Side-chain changes in a minibinder against a peptidase C39-like domain

The target was a bacterial peptidase C39-like domain-containing protein, possibly just one domain of it. Its binding site combined loops, helices and strands, with hydrophobic side chains lying among charged ones. Nothing was measured in the laboratory: all structures and outcomes here were computed.

Target sequence: MSIYLRNDSDNIVHQVMAQQQASSCAVASIWMARNQTKQMTIDESEWALAWNMYHRVVQDADFIPEAPAPMSLDPSAHSNDQDTFGNMFSRMGTFMDQVAQALRNDGLKVTFKTRFSPGITVDAWRLSDTTPAIILLGWYNGARRNGGHFIVASRRTSRGRVVYLDPWEGQLRELGIGPQYLSTGRFEQVIYIST

Starting minibinder, 87 residues: GTRTVTVSLTVNGVTISKDVTVDEDAEDLPKQISYAKETSDDYTVGLKSVLEEDEDGDKFIWVYARLYDKATDIFYIAESVINLADV

In silico complex, binder last:
């Protein structure tokens, strides 16, 4: 588990979880947003959270493509669904529906701002120390979408910027309000999380 | 009422579609979930749609697709959202 302590420009300390798999950014985002919303550190591995989250998706047999098992996984996994779970955790990625369901199952409220196109922004005025958001963004080359990524929008700074917690290498970024993330990222969906 | 909406996604050059019956007046959202799957020698692809409601009371369909390319051992995904007011 790779947890970094990162300060924002207002000297607020954030726990930023670095994703452990190429496709586990959503799992790390849930870990960070859940801990912020509950104001506690839940000592749960990314693997354990992913297992609890993904067992519902394995029940979607007509949605989950059949594929060879990954070569290695957490050796503590002992289930008939281990091959499907391994592909979900390490290779296939996560959809926002699965994120929302995982948060609801943990007793949290999730509220959608529905717009699936490049150009949605976070409503920074809704963010607080107990009301983060999870964002789905897409990486774009012109009109072509080259994959997606999940990040947490944690809070609005005193200078009106948004603090983003990024599972990729456990980074903290402060950006102005807008639909862009780095050079090619564009926000596509946002869910707001509360108790 | 109920109506039929065609959901469709293209993922890695493969298009998968399904006609979905939605009941906009039902209280069982987001439980209205629909699936489709196609398998060939070259890939397997699945489609999922979920009827959901946003904070303003506007209903929408999340549409998801996953494709496994057997030749390259690569997974691809696509998603879209259909606002029912626009259909």
């Amino acid at each position: 588990m790779s947890i970094y302590l990162r300060n924002d420009s207002d000297n607020i300390v954030h726990q930023v979880m670095a994703q452990q798999q190429a496709s586990s950014c959503a799992v790390a985002s849930i870990w960070m947003a859940r801990n912020q919303t509950k104001q506690m550190t839940i000592d749960e591995s990314e693997w354990a959270l992913a297992w609890n989250m993904y067992h519902r998706v394995v029940q979607d047999a007509d949605f989950i493509p059949e594929a060879p098992a990954p070569m290695s996984l957490d050796p503590s996994a002992h289930s008939n669904d281990q091959d499907t779970f391994g592909n979900m955790f390490s290779r296939m990625g996560t959809f926002m529906d699965q994120v929302a369901q995982a948060l609801r199952n943990d007793g949290l409220k999730v509220t959608f701002k529905t717009r699936f196109s490049p150009g949605i922004t976070v409503d920074a005025w809704r963010l607080s120390d107990t009301t983060p958001a999870i964002i789905l963004l897409g990486w774009y080359n012109g009109a072509r979408r080259n994959g997606g990524h999940f990040i947490v929008a944690s809070r609005r700074t005193s200078r009106g910027r948004v603090v983003y917690l990024d599972p990729w290498e456990g980074q903290l970024r402060e950006l102005g309000i807008g639909p862009q993330y780095l050079s090619t990222g564009r926000f596509e969906q946002v869910i707001y999380i509360s108790t | 009422g109920t109506r039929t909406v065609t959901v469709s996604l293209t993922v890695n050059g493969v298009t998968i579609s399904k006609d979905v019956t939605v009941d906009e007046d039902a209280e069982d959202l987001p439980k209205q979930i629909s699936y489709a799957k196609e398998t060939s020698d070259d890939y397997t692809v699945g489609l999922k749609s979920v009827l959901e409601e946003d904070e303003d009371g506007d209903k929408f369909i999340w549409v998801y697709a996953r494709l496994y390319d057997k030749a390259t051992d690569i997974f691809y995904i696509a998603e879209s959202v259909i606002n029912l007011a626009d259909v």

The binder initially met the target mainly through strands 3 to 6. Its Y64 and R66 lay against target F95, its F60 and W62 met target F112, and salt bridges formed around them. Each variant was made from, and compared with, the best design so far, called the reference.

The variant with G46→F, Y64→D and F75→Y was predicted to bind far less well than the reference. Binder Y64, on strand 5, had touched target F63, F95 and D97 and hydrogen-bonded to the D97 backbone. Binder F75 had rested near target R91 and M92, while G46 only grazed the surface. The variant could not be placed reliably. An aspartate facing target D97 was a plausible liability, but the three effects could not be separated.

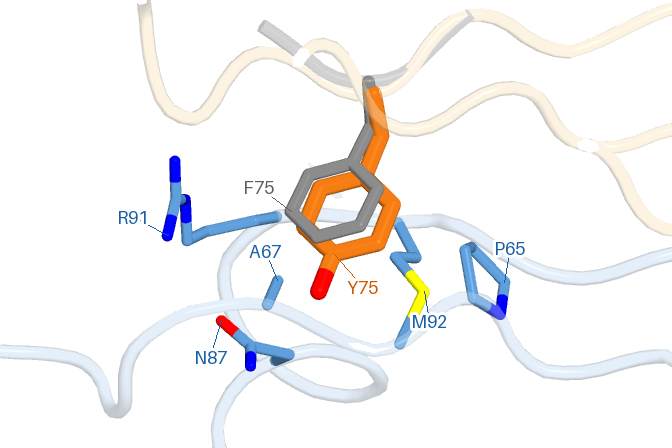
Binder F75→Y overlaid on the reference pose, with the old side chain gray, the new one orange, and target residues including N87, R91 and M92 blue. The close-ups each come from a single predicted structure, whose polar contacts are dashed; the text counts only contacts that most of the models share.

Given K48→E, the variant was expected to fall far short of the reference in binding. On strand 4, binder K48 had formed salt bridges with target D60 and D97. No dependable complex emerged with glutamate, probably because reversing the charge turned attraction to these acidic residues into repulsion.

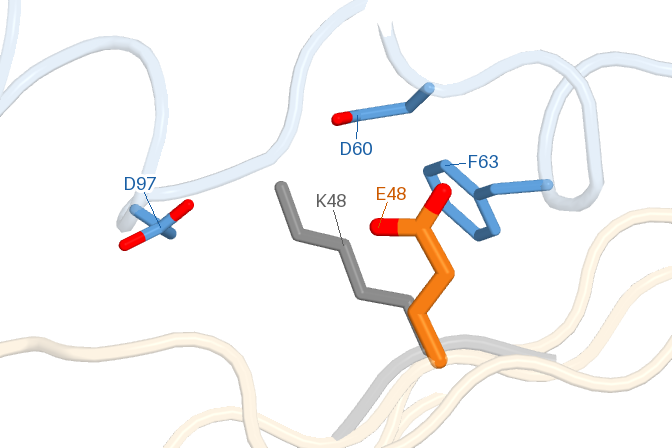
Binder K48→E overlaid on the reference pose, near target D60, F63 and D97.

Per the model, V50→F, R66→H and E79→D together probably impaired recognition severely. Binder R66, on strand 5, had lain among hydrophobic residues and hydrogen-bonded to the backbone of target M92 and G93. Binder E79 had paired with target R145, and V50 had made only marginal contact. Shorter side chains at 66 and 79 may have failed to reach their partners, though the variant's placement was too uncertain to tell.

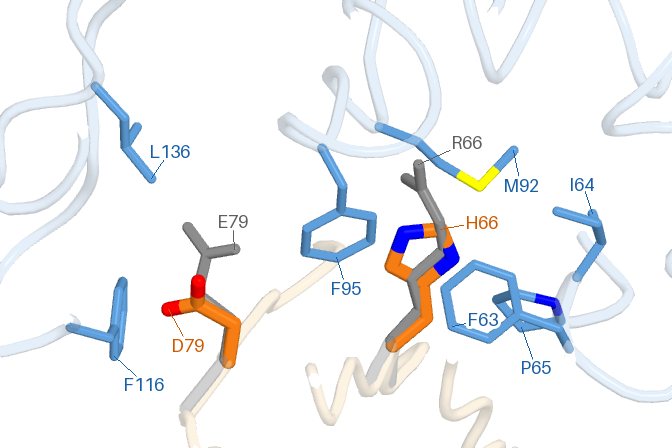
Binder R66→H and E79→D overlaid on the reference pose, near target F63, M92, F95 and F116.

The W62→G change greatly increased the binder's predicted affinity. The tryptophan on strand 5 had touched target M96, D97 and F112, whereas glycine made no lasting contact. Binder E79 gained a hydrogen bond to the target M96 backbone, while binder D56 lost its salt bridge to target K113 and binder Y64 its bond to the D97 backbone. The bulky ring may have hindered a better fit, which suggests that a residue can make contacts without helping. This variant became the reference.

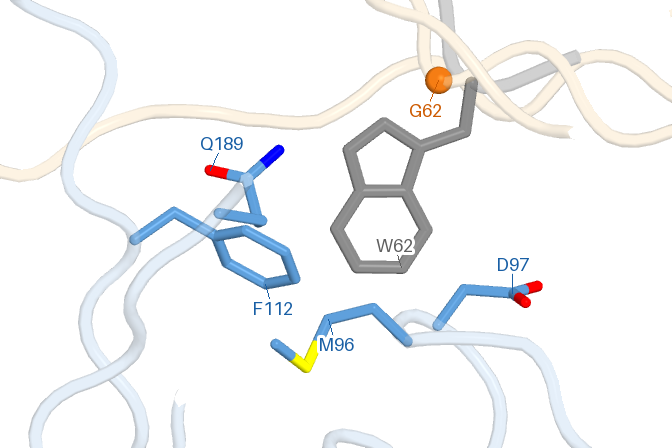
Binder W62→G beside target M96, D97, F112 and Q189.

Carrying F60→N, the design was predicted to be a much weaker binder than the reference. Binder F60, on strand 5, had rested against target F112 and T114, and asparagine kept only the T114 contact. A small polar amide apparently could not replace the contact between two aromatic rings.

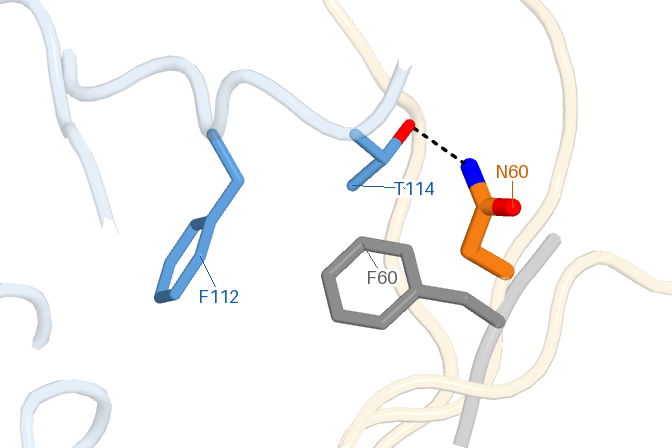
Binder F60→N beside target F112 and T114.

For variant F75→W, computed affinity was lower than the reference's. The larger ring on strand 6 kept target R91 and M92 and also reached I64 and A67, while binder E55 lost contact with target T111. These contacts did not clearly explain the decline, but touching more of the target brought no benefit here.

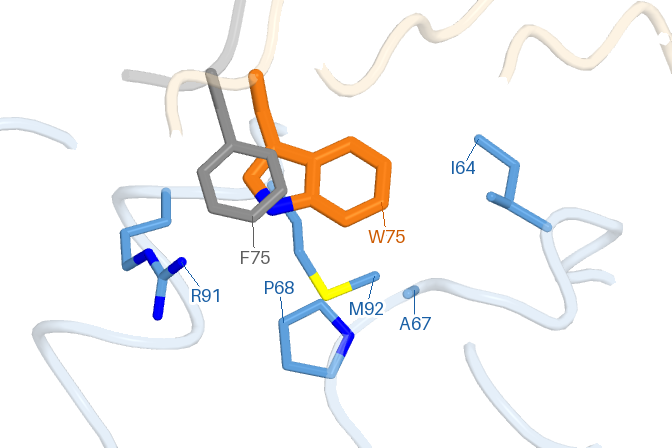
Binder F75→W among target I64, A67, R91 and M92.

The variant with L47→K, E79→K and N83→L underperformed the reference in modelled binding by a wide margin. Binder E79, on strand 6, had bonded to the target M96 backbone and touched L136, whereas L47 and N83 had little or no contact. That made the lysine at 79 a natural suspect, but with three changes and no trustworthy complex, the cause stayed open.

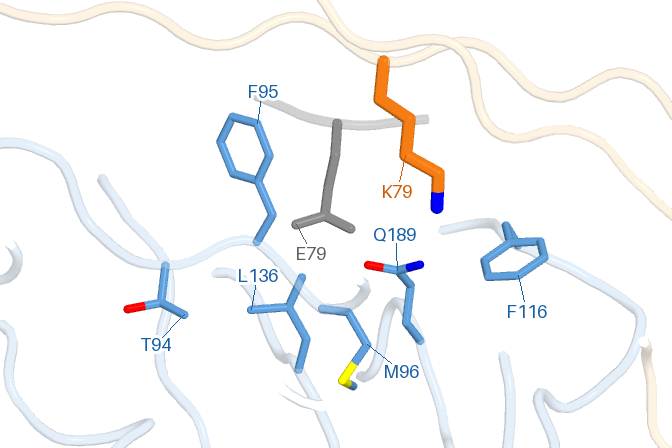
Binder E79→K near target F95, M96 and L136.

With E79→Q, the variant was expected to surpass the reference in binding. Glutamine preserved the hydrogen bond to the target M96 backbone and the contact with L136, and it added contact with F95. A neutral amide of about the same size probably suited these hydrophobic neighbours better, since it costs less to shield from water than a charged group. Q79 was carried forward with G62.

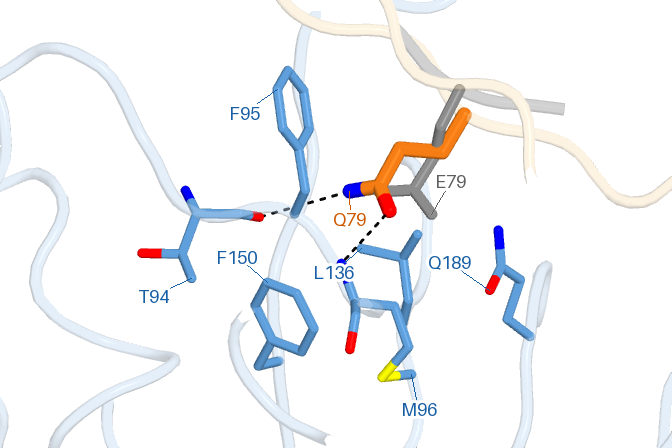
Binder E79→Q near target T94, F95, M96 and L136.

In the model, T44→S, V50→F and R66→K together probably did great harm to recognition. Binder R66 had hydrogen-bonded to the backbone of target D62, M92 and G93, binder T44 had touched target I64 and E66, and V50 had skimmed target D97. The variant found no convincing placement. Lysine keeps the charge but lacks arginine's flat, branched array of hydrogen-bond donors, a possible cause that this combination could not isolate.

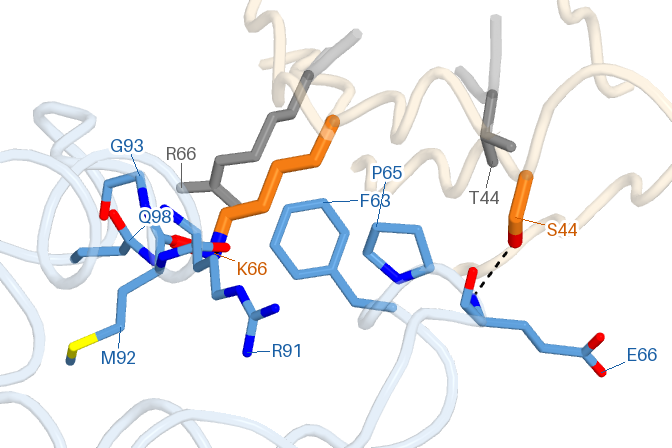
Binder R66→K and T44→S near target P65, E66, M92 and G93.

The Y64→L change sharply decreased predicted affinity. The binder's tyrosine had lain against target F95 and D97, and with leucine the complex could not be modelled with confidence. Hydrophobic character alone seemed insufficient, so the flat ring, its hydroxyl or both probably mattered.

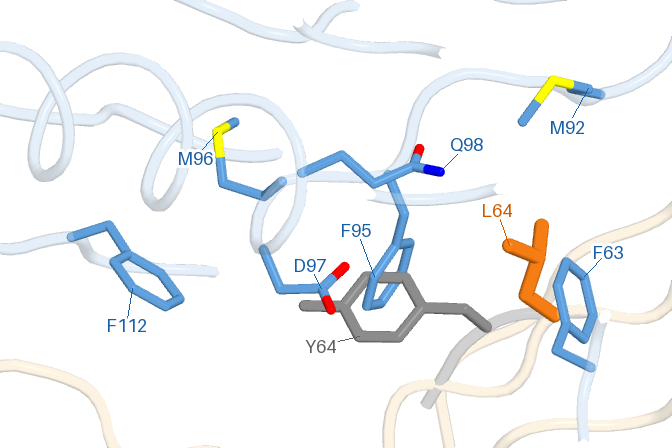
Binder Y64→L near target F95, M96 and D97.

Carrying G46→D, R66→V and A78→T, the design was computed to be a far weaker binder. Valine lost all of the arginine's contacts, including its bonds to the target backbone. Binder D46 found no stable partner, and T78 only brushed target R145. The binder also shifted, and its Y35, T44 and K48 lost contact with target A61, E66 and D62, respectively. This fitted an anchoring role for R66, although the other changes may have contributed.

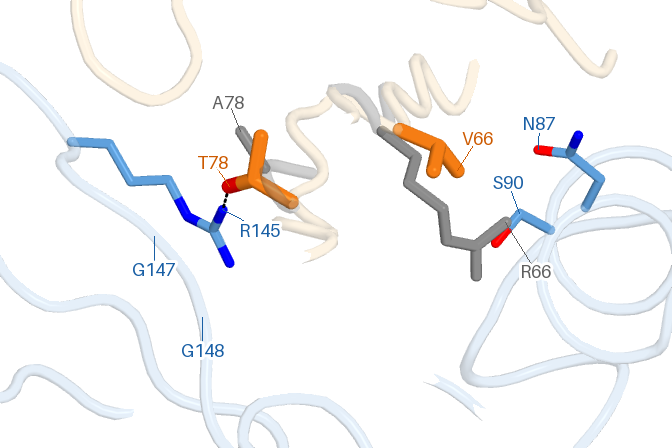
Binder R66→V and A78→T, with the old binder overlaid on the new pose, near target N87, S90 and R145.

For variant F60→K, predicted affinity was far lower than the reference's. No reliable arrangement replaced the one in which the binder's ring met target F112 and T114. Like asparagine before it, lysine presumably lacked the broad nonpolar face suited to this patch.

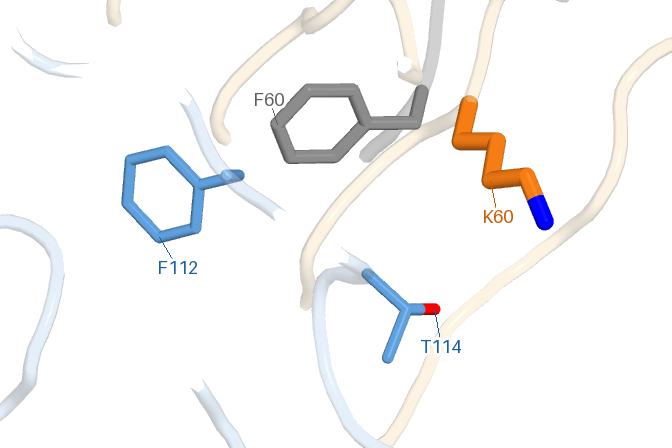
Binder F60→K beside target F112 and T114.

The variant with Y35→V, E52→D and I77→E outperformed the reference in predicted binding. Binder V35, on strand 3, gave up the tyrosine's contact with target A61. Binder D52, on strand 4, kept the salt bridge to target R104 but no longer touched F112. On strand 6, position 77 exchanged contacts with target G93 and F95 for a hydrogen bond between its own backbone and target R145, and binder V81 gained contact with target T114. Binder T44 and K48 lost their contacts with target E66 and D62. The interface may have settled more favorably, but no single change could be credited. All three entered the reference.

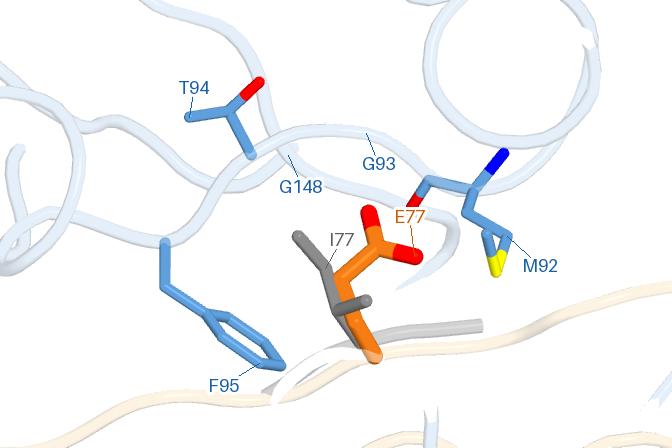
Binder I77→E near target G93, T94, F95 and G148.

Given R66→T, Y68→F and Q79→V, the variant was expected to fall short of the reference in binding. All three new side chains touched the target, and binder F68 reached target A67 and P68 as well as P65. However, position 66 lost its hydrogen bonds to the backbone of target M92 and G93, and position 79 lost those to T94 and M96. New contacts, including some from binder V35 and K37, apparently did not compensate.

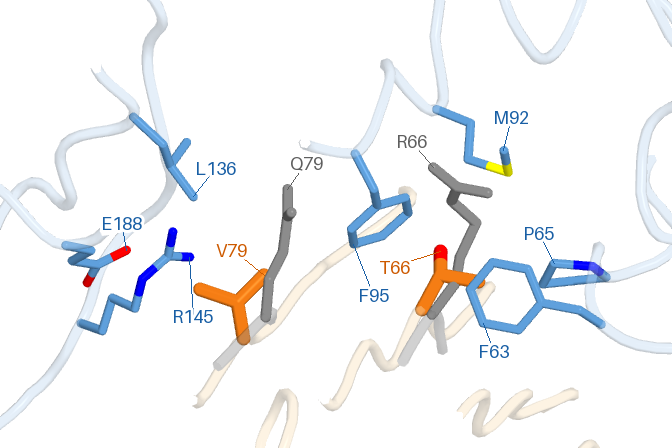
Binder R66→T and Q79→V near target F63, P65, F95, L136 and E188.

According to the model, N83→R probably left recognition about as it was. Binder N83, on strand 6, had hydrogen-bonded to target T114. Arginine touched T114 and R115 without that bond and brought its positive charge close to that of R115. Binder D56 replaced D86 as the salt-bridge partner of target R115, and binder E77 gained a bond to the target backbone while R66 lost one. Gains and losses seemed to cancel, and N83 was retained.

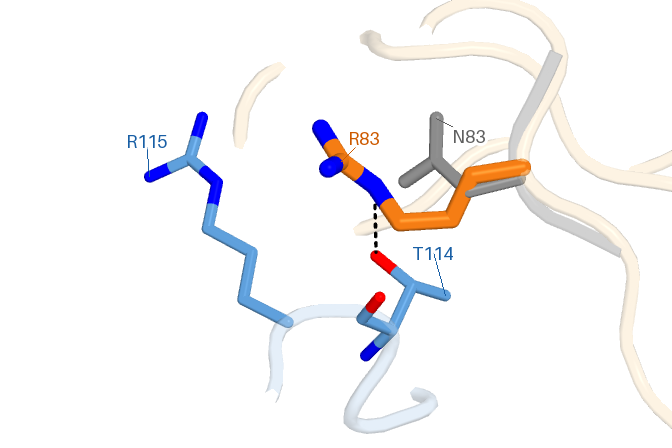
Binder N83→R beside target T114 and R115.

Together, Q32→I, V45→F and F60→Y did not appreciably alter predicted affinity. Binder positions 32 and 45 stayed at the fringe of the interface, while Y60 met target F112 and T114 as phenylalanine had. Set beside the asparagine and lysine variants, this suggested that the aromatic ring was the useful feature at 60. The reference stayed unchanged.

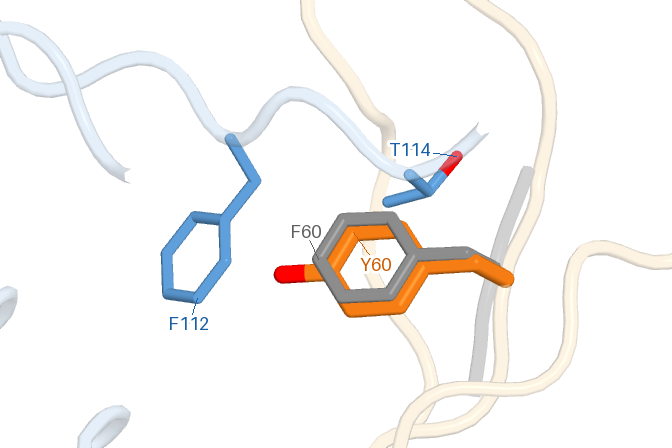
Binder F60→Y beside target F112 and T114.

Carrying E55→M, the design was predicted to bind much like the reference. In this binder loop, methionine kept the backbone-to-backbone hydrogen bond with target F112 and lay against F112, K113, R126 and Y192. It gave up a salt bridge to target R126 but also removed a negative charge near target D123, plausibly an even trade. The change was not kept.

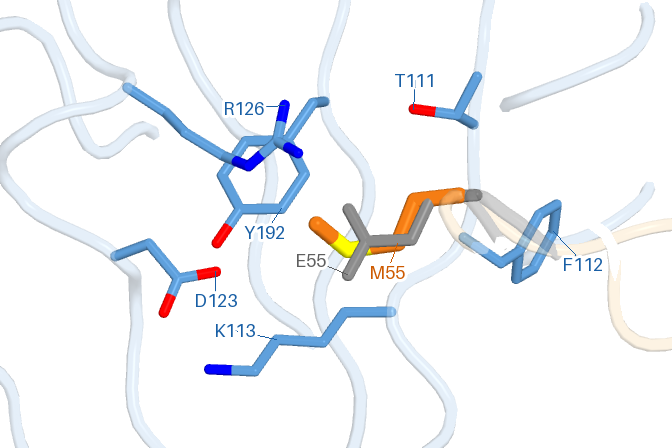
Binder E55→M among target F112, K113, D123, R126 and Y192.

The best design overall combined Y35→V, E52→D, W62→G, I77→E and E79→Q. It was predicted to bind far better than the starting design, and its interface was modelled with confidence.

Final sequence: GTRTVTVSLTVNGVTISKDVTVDEDAEDLPKQISVAKETSDDYTVGLKSVLDEDEDGDKFIGVYARLYDKATDIFYEAQSVINLADV

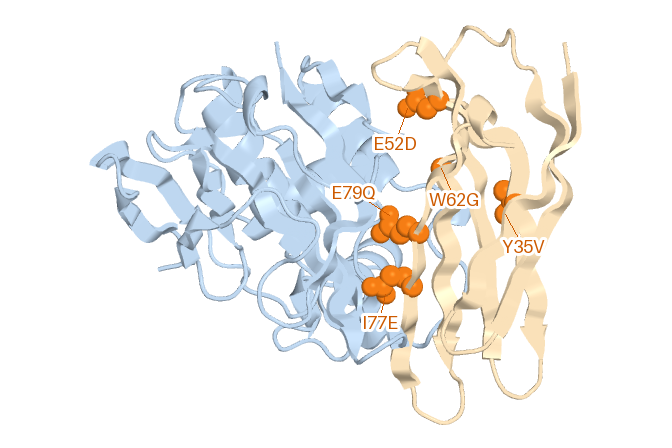
The whole final complex, with the target pale blue, the binder pale orange and side chains that differ from the start as orange spheres.

The predictions favored a binder that covered two hydrophobic patches and hydrogen-bonded to the target's backbone. This meant an aromatic ring at binder position 60 against target F112, and tyrosine at 64 against target F95. Neutral glutamine at 79 suited the backbone of target T94 and M96, and glycine served far better than tryptophan at 62. Arginine at 66, bonded to the backbone of target M92 and G93, also appeared important, though it was only ever replaced alongside other changes.

Around this core, the predictions favored lysine at binder position 48 facing target D97 and phenylalanine over tryptophan at 75. Either acidic side chain at 52 paired with target R104, while positions 55 and 83 tolerated the replacements tried. The changes to avoid were a negative charge at 48, a polar nonaromatic residue at 60, tryptophan's bulk at 62, loss of the ring at 64, and combinations that gave up the hydrogen bonds from 66 and 79 to the target's backbone.